Client: The target is lysozyme from the Telluria group, with this sequence: MASLKRTSVTSPNAGMTMSSMARARMRATEKVMLRYYNDMGKRKGNCTWGIGFYAHKGICSEDELARMVDAASVDIEYGKRIAEAERRIKLKVRVALTQDQFDGLVSFTYNTTNVANQPVYDALNGKNFPRAAQIMSDSVYVRLKGKKKLASGLVARRAEESAPFHAVKTNAAASSKQEEVHGPN

The starting minibinder is: SDIEFLEKNGWGFEITADDPDDLDSKATAYVYNYNTGRQDEYDFETLAEAREYLRELVEEVRELLQ

Here is the predicted structure of the unmutated complex.
Amino acid sequence: MASLKRTSVTSPNAGMTMSSMARARMRATEKVMLRYYNDMGKRKGNCTWGIGFYAHKGICSEDELARMVDAASVDIEYGKRIAEAERRIKLKVRVALTQDQFDGLVSFTYNTTNVANQPVYDALNGKNFPRAAQIMSDSVYVRLKGKKKLASGLVARRAEESAPFHAVKTNAAASSKQEEVHGPN
Amino acid sequence: SDIEFLEKNGWGFEITADDPDDLDSKATAYVYNYNTGRQDEYDFETLAEAREYLRELVEEVRELLQ
Repeated sequence: MASLKRTSVTSPNAGMTMSSMARARMRATEKVMLRYYNDMGKRKGNCTWGIGFYAHKGICSEDELARMVDAASVDIEYGKRIAEAERRIKLKVRVALTQDQFDGLVSFTYNTTNVANQPVYDALNGKNFPRAAQIMSDSVYVRLKGKKKLASGLVARRAEESAPFHAVKTNAAASSKQEEVHGPN
Repeated sequence: SDIEFLEKNGWGFEITADDPDDLDSKATAYVYNYNTGRQDEYDFETLAEAREYLRELVEEVRELLQ
């Protein structure tokens, strides 16, 4: 039996980070709370802080509800969450992305569960960018008691995130370069 | 409106009632937190109670934004 070679696959997006402009735009759509709070209201949901950061299951303690959080701590955690989304994309997406596509996908990944975002990566890896865009733009529904309900506050966000995947452009950053030996005759 | 304020600030909120013209009819509040991605619904014996939950959430969000 032939020896199997373990190949370390380098992401075609390994050197990419979310642009400062996209990071700022996403920050503006996230509402910052300099407090701990219950994410479903008084005595409901899970204890949360900052920009939707999970603290623990169940409601906050009285000490947590009294605690103030400084903006620097929120900014640090925000950076961590962005880096986590970037790493997931680099791990899961095997096709080169433009900067605008990467930015949109980071924003989408940040705001979705792993189960919800995997089909987008699968479509991209099959080189079906229109399908990836469609899945992203359609990720405005939630399922409750078997019924599909529109989360209307997501519609504009998903449109912005998916927009770069509708564009058809030749991109020098794409992983597939064609050597073109071409001279005007 | 209170629902528009919540949408602007990170919460989706909807009430459905057995009879929207009867404050004593049963109702359900559907809540979605756009920052966490979590959702839930809460059943109430009366529409009046569901509307009180909406008002309480709005007040809490106003306090959080101060």

Consultant: Every structure and outcome here comes from computational prediction, not from laboratory measurement.

Client: What happens in the first step, Leu57Arg in the binder's second helix?

Consultant: It ranks far lower, so the starting design remains the current lead. Leu57 only grazes the target's Gly41, and with arginine no reliable binding pose emerges. A long, charged side chain may be hard to accommodate here.

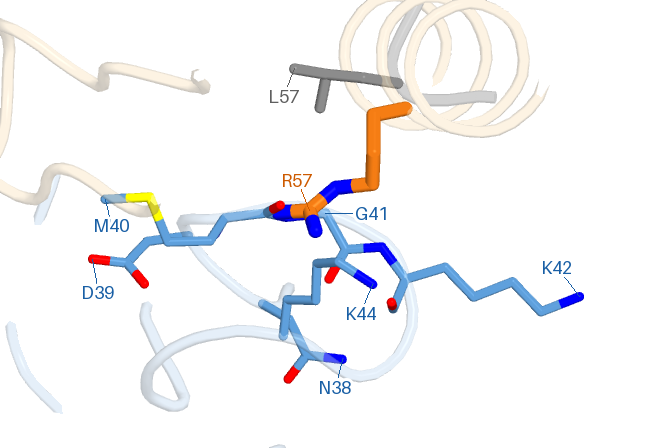
Leu57Arg is overlaid on the earlier pose, with the old side chain gray, the new one orange and target residues, including Met40, Gly41 and Lys42, blue. Only one of the repeated predictions is pictured each time, with dashes for its possible hydrogen bonds; only those that persist from model to model count as bonds in the text.

Client: What about Tyr34Ile, in a binder loop?

Consultant: That ranks higher and becomes the current lead. Isoleucine keeps the backbone hydrogen bond to target Asn111 and the packing against Gly153 and Leu154, giving up tyrosine's Ala151 contact and bond to the Gly153 backbone. A compact hydrophobic group may suit this patch better, though the pose also shifts and changes contacts elsewhere.

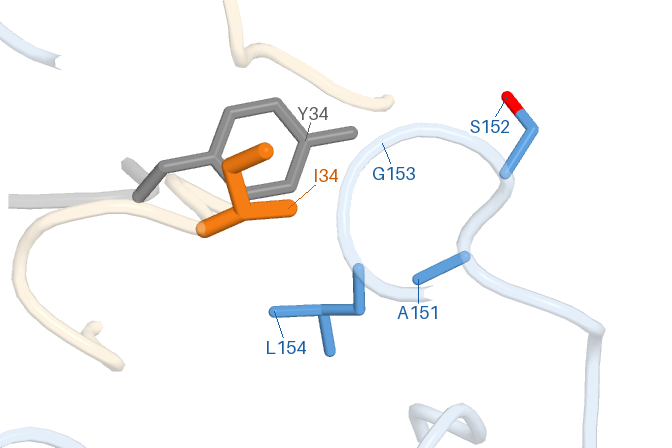
Tyr34Ile is shown beside target Ala151, Gly153 and Leu154.

Client: With Ile34 in place, how does Tyr53Arg in the second helix fare?

Consultant: It ranks far lower and is dropped. Tyr53 hydrogen-bonds to the backbone of target Met40 and rests against Lys44, whereas the variant cannot be placed with confidence. A positive charge is plausibly a poor neighbor for that lysine.

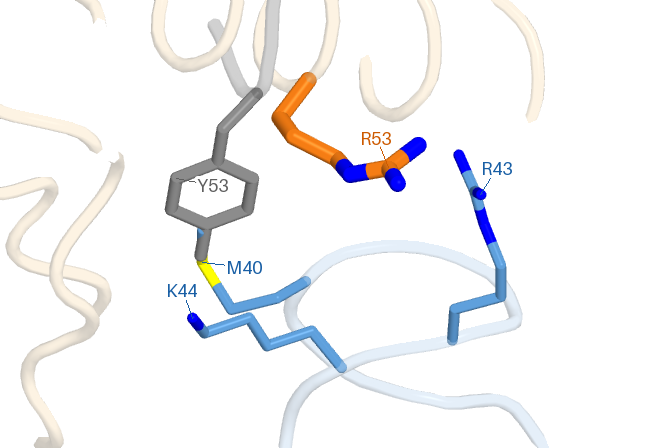
Tyr53Arg appears with target Met40, Arg43 and Lys44.

Client: And Leu64Val, farther along that helix?

Consultant: The ranking is essentially unchanged, so Leu64 stays. Both side chains touch target Met33, and valine also meets Lys31, while binder Tyr30 loses contact with target Lys145. This position seems to tolerate a smaller hydrophobic residue.

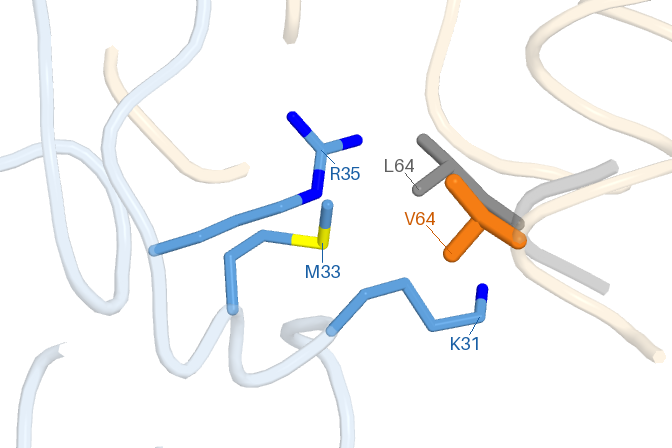
Leu64Val is drawn with target Lys31, Met33 and Arg35.

Client: What does Tyr42Asn do in the third strand?

Consultant: It ranks far lower than the current lead. Tyr42 lies against target Met40 and Lys44 and hydrogen-bonds to the Gly45 backbone. Asparagine yields no dependable pose, perhaps because a short amide cannot replace the ring's reach and surface.

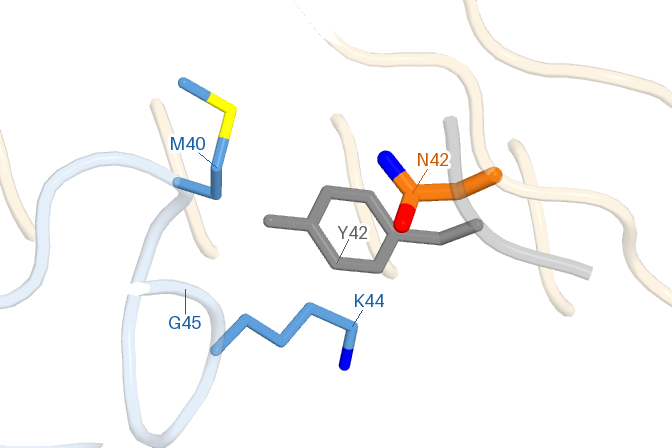
Tyr42Asn is shown near target Met40, Lys44 and Gly45.

Client: How about Thr16Arg, in the first strand?

Consultant: This step ranks higher, and Arg16 joins Ile34 in the current lead. Threonine hydrogen-bonds to target Lys145, while arginine has no consistent partner on the target. The contacts do not explain the gain.

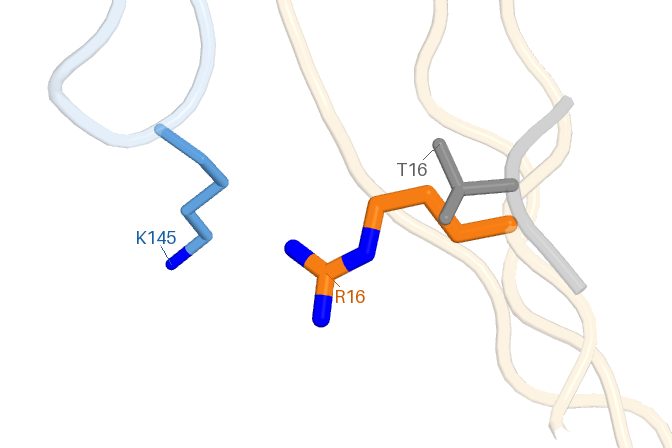
Thr16Arg appears beside target Lys145.

Client: What comes of Tyr30Pro in the second strand?

Consultant: It ranks far lower, so Tyr30 is kept. Tyrosine touches target Leu144 and Lys145, but proline reaches only Leu144, and the binder's hydrogen bonds from Asn35 to target Asn111 and from Tyr42 to target Gly45 disappear. Proline lacks a backbone amide hydrogen and may also distort the strand.

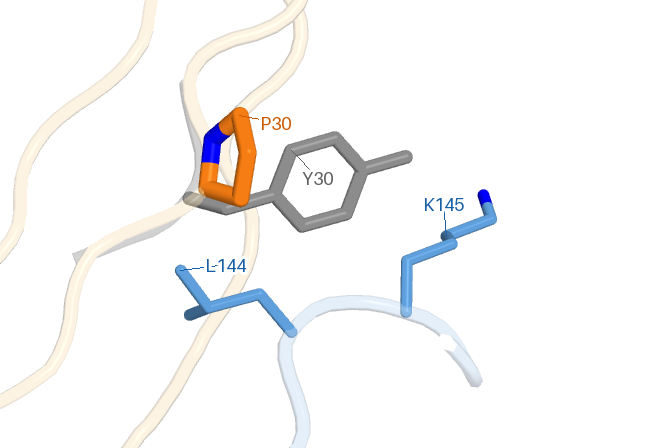
Tyr30Pro is drawn with target Leu144 and Lys145.

Client: And Glu60Gln, in the second helix?

Consultant: That ranks lower and is set aside. Glutamate sits against target Gly41 and Lys42 and hydrogen-bonds to the Lys42 backbone. Glutamine keeps Gly41 but bonds to the Asn38 backbone instead, which suggests that losing touch with Lys42 has a cost.

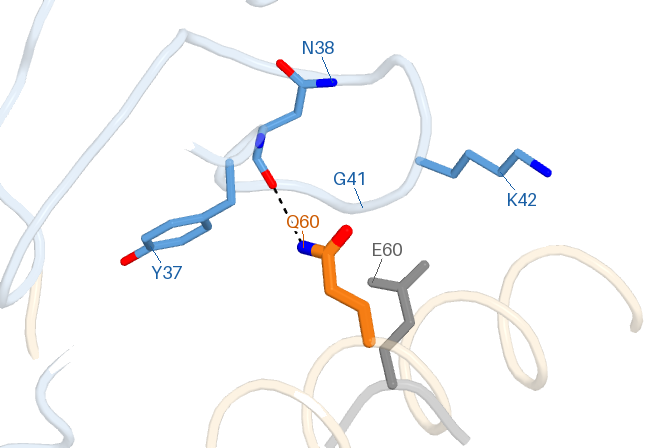
Glu60Gln is shown among target Tyr37, Asn38, Gly41 and Lys42.

Client: Where does Tyr32Ala, in the second strand, land?

Consultant: Far lower, leaving the current lead as it is. Tyr32 nestles among target Val142, Leu144, Lys149 and Ala151. With alanine there is no convincing pose, probably because a methyl group leaves this largely nonpolar patch uncovered.

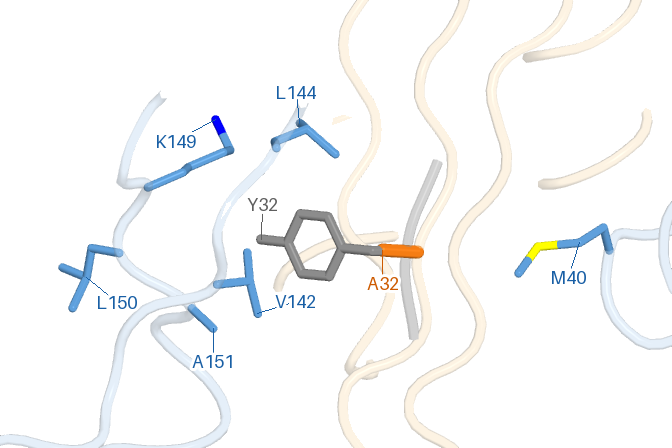
Tyr32Ala is overlaid on the earlier pose near target Val142, Leu144, Lys149 and Ala151.

Client: Back in the loop, what does Ile34Arg do?

Consultant: It ranks far lower, so isoleucine stays. Arginine still touches target Leu154 and hydrogen-bonds to the Gly153 backbone, but binder residues 34 and 35 both lose their backbone bonds to target Asn111. Isoleucine may seat this loop better than a long, charged side chain can.

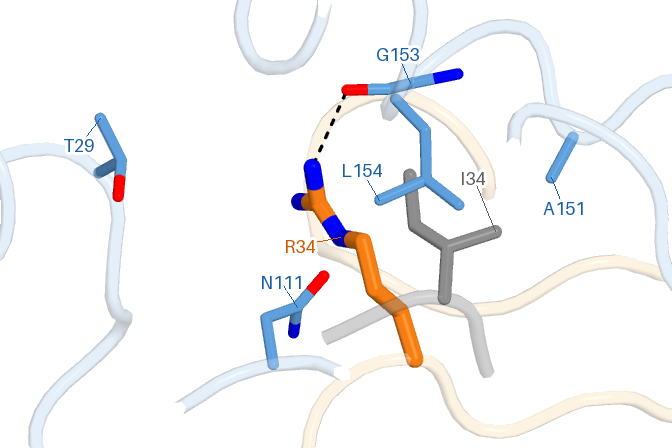
Ile34Arg appears with target Asn111, Gly153 and Leu154.

Client: How does Tyr42Glu fare in the third strand?

Consultant: This substitution ranks far lower and is discarded. Glutamate forms a salt bridge with target Lys44, but the ring's packing against Met40 and Lys44 and its bond to Gly45 are gone, and the pose shifts. Pairing charges apparently cannot make up for those losses.

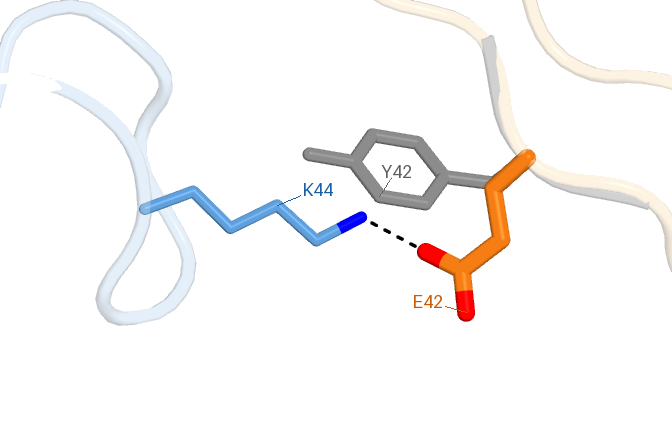
Tyr42Glu is shown beside target Lys44, with the old binder overlaid on the new pose.

Client: What about Arg38Trp in the same strand?

Consultant: It ranks far lower, and Arg38 remains. Arginine forms a salt bridge with target Asp39 and leans on Met40, while the tryptophan variant has no trustworthy placement. The lost charge pair, the added bulk or both could be responsible.

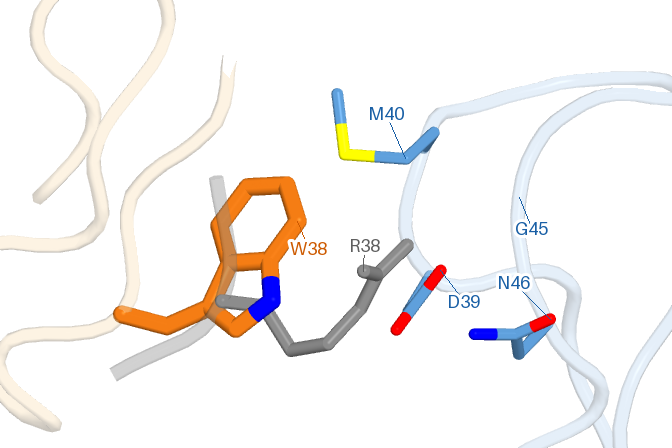
Arg38Trp is drawn near target Asp39, Met40 and Asn46.

Client: And Tyr42Val?

Consultant: Valine ranks far lower too, so tyrosine stays. No reliable pose remains to compare with tyrosine's contacts at target Met40, Lys44 and Gly45. With amide, acidic and small hydrophobic replacements all falling short, the position seems to need a large ring, possibly with its hydroxyl.

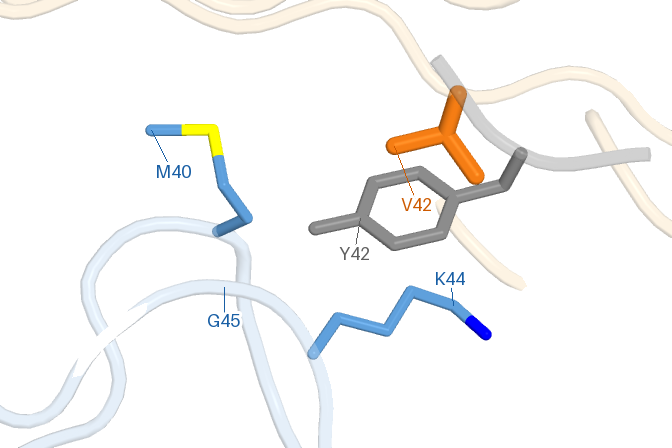
Tyr42Val appears alongside target Met40, Lys44 and Gly45.

Client: What happens with Glu60His in the second helix?

Consultant: It ranks higher and is carried into the current lead. Like glutamine, histidine trades the bond to the backbone of target Lys42 for one to Asn38, but it stays packed against both Gly41 and Lys42. That combination may explain the advantage. Elsewhere, binder Leu64 gains contact with target Tyr37, and the backbone of binder Leu65 bonds to target Lys31.

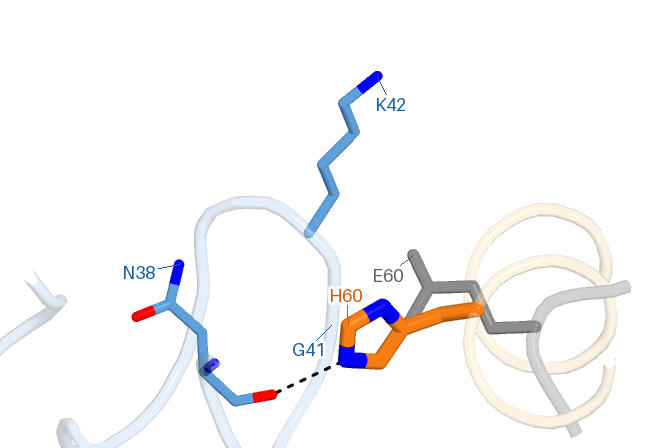
Glu60His is shown with target Asn38, Gly41 and Lys42.

Client: How does Glu41Arg in the third strand compare?

Consultant: It ranks far lower and is not kept. Glu41 lies against target Lys145 and forms a salt bridge with it, whereas arginine makes no lasting target contact and the pose moves. Reversing the charge likely turns attraction into repulsion.

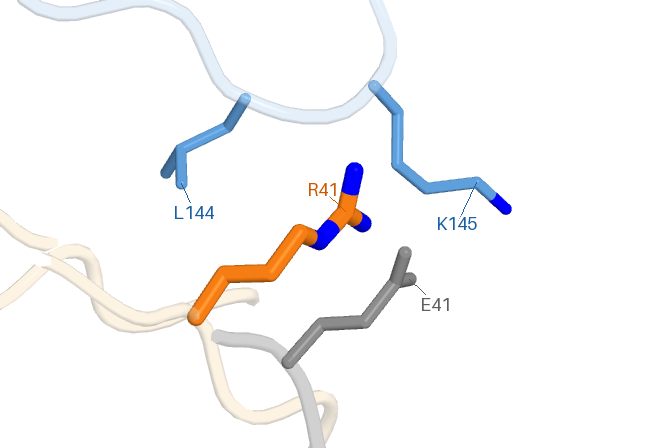
Glu41Arg is drawn beside target Leu144 and Lys145.

Client: What does Tyr53Ile do in the second helix?

Consultant: The design ranks far lower, so Tyr53 is retained. Isoleucine cannot supply tyrosine's hydrogen bond to the backbone of target Met40 or its flat face against Lys44, and no credible pose results. Since arginine also ranks far lower, losing tyrosine itself probably matters, beyond any effect of charge.

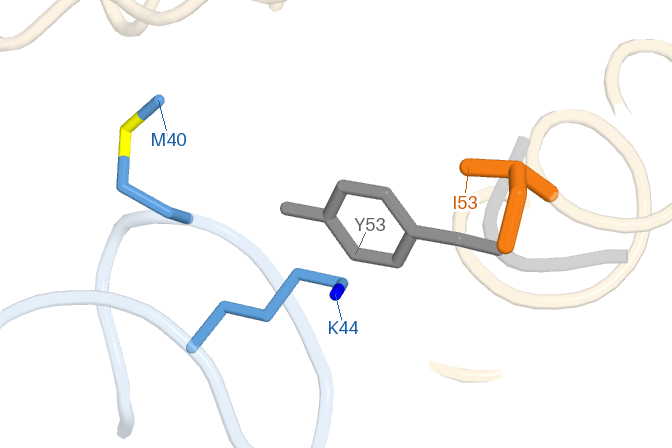
Tyr53Ile appears near target Met40 and Lys44.

Client: And Asn35His, in the loop beside Ile34?

Consultant: It ranks about level with the current lead, which keeps Asn35. Either residue touches target Glu30 and bonds through its backbone to Asn111, consistent with a contribution that depends little on which of these side chains is present.

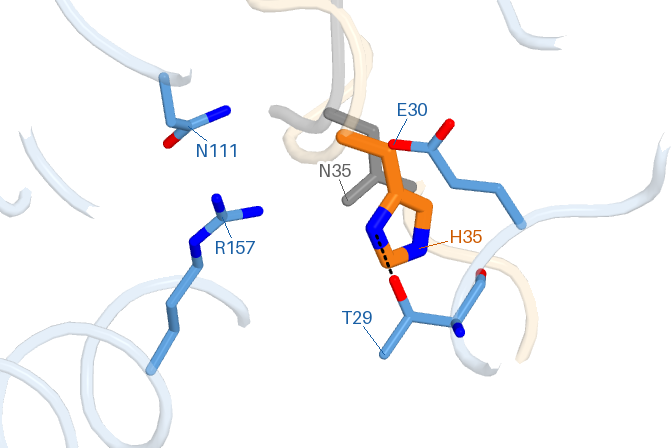
Asn35His is shown among target Thr29, Glu30, Asn111 and Arg157.

Client: Which design is best overall?

Consultant: The one combining Thr16Arg, Tyr34Ile and Glu60His. It ranks far higher than the start and has a confidently predicted interface.

Its sequence is: SDIEFLEKNGWGFEIRADDPDDLDSKATAYVYNINTGRQDEYDFETLAEAREYLRELVEHVRELLQ

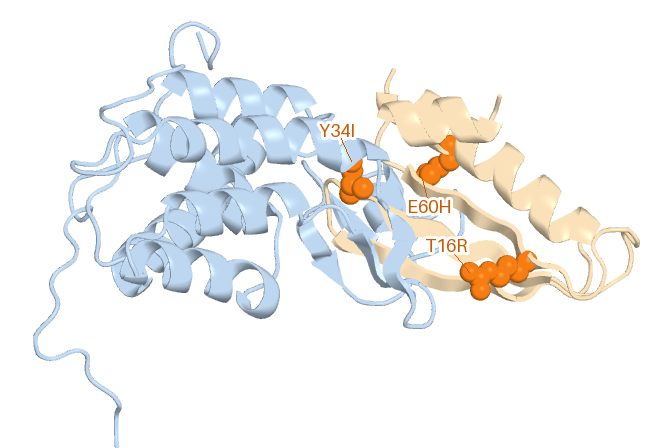
The whole final complex shows the target in pale blue and the binder in pale orange, with the Thr16Arg, Tyr34Ile and Glu60His side chains as orange spheres.

Client: So what does this target want from a binder?

Consultant: The predictions favor aromatic packing on two target patches: binder Tyr42 and Tyr53 against Met40 and Lys44, with hydrogen bonds to the target backbone, and binder Tyr30 and Tyr32 along the stretch from Val142 to Ala151. They also favor complementary charges, with binder Arg38 facing target Asp39 and binder Glu41 facing target Lys145.

Binder position 34 does best with a compact hydrophobic residue against target Gly153 and Leu154, and position 60 with histidine spanning target Asn38, Gly41 and Lys42. Arginine is preferred at binder position 16 for unclear reasons, even though it ends up near the like charge of target Lys147. Histidine at 35 and valine at 64 are tolerated without benefit.

The predictions argue against replacing the four tyrosines on those patches, disrupting either charge pair, putting proline at strand position 30, or placing arginine at 34 or 57.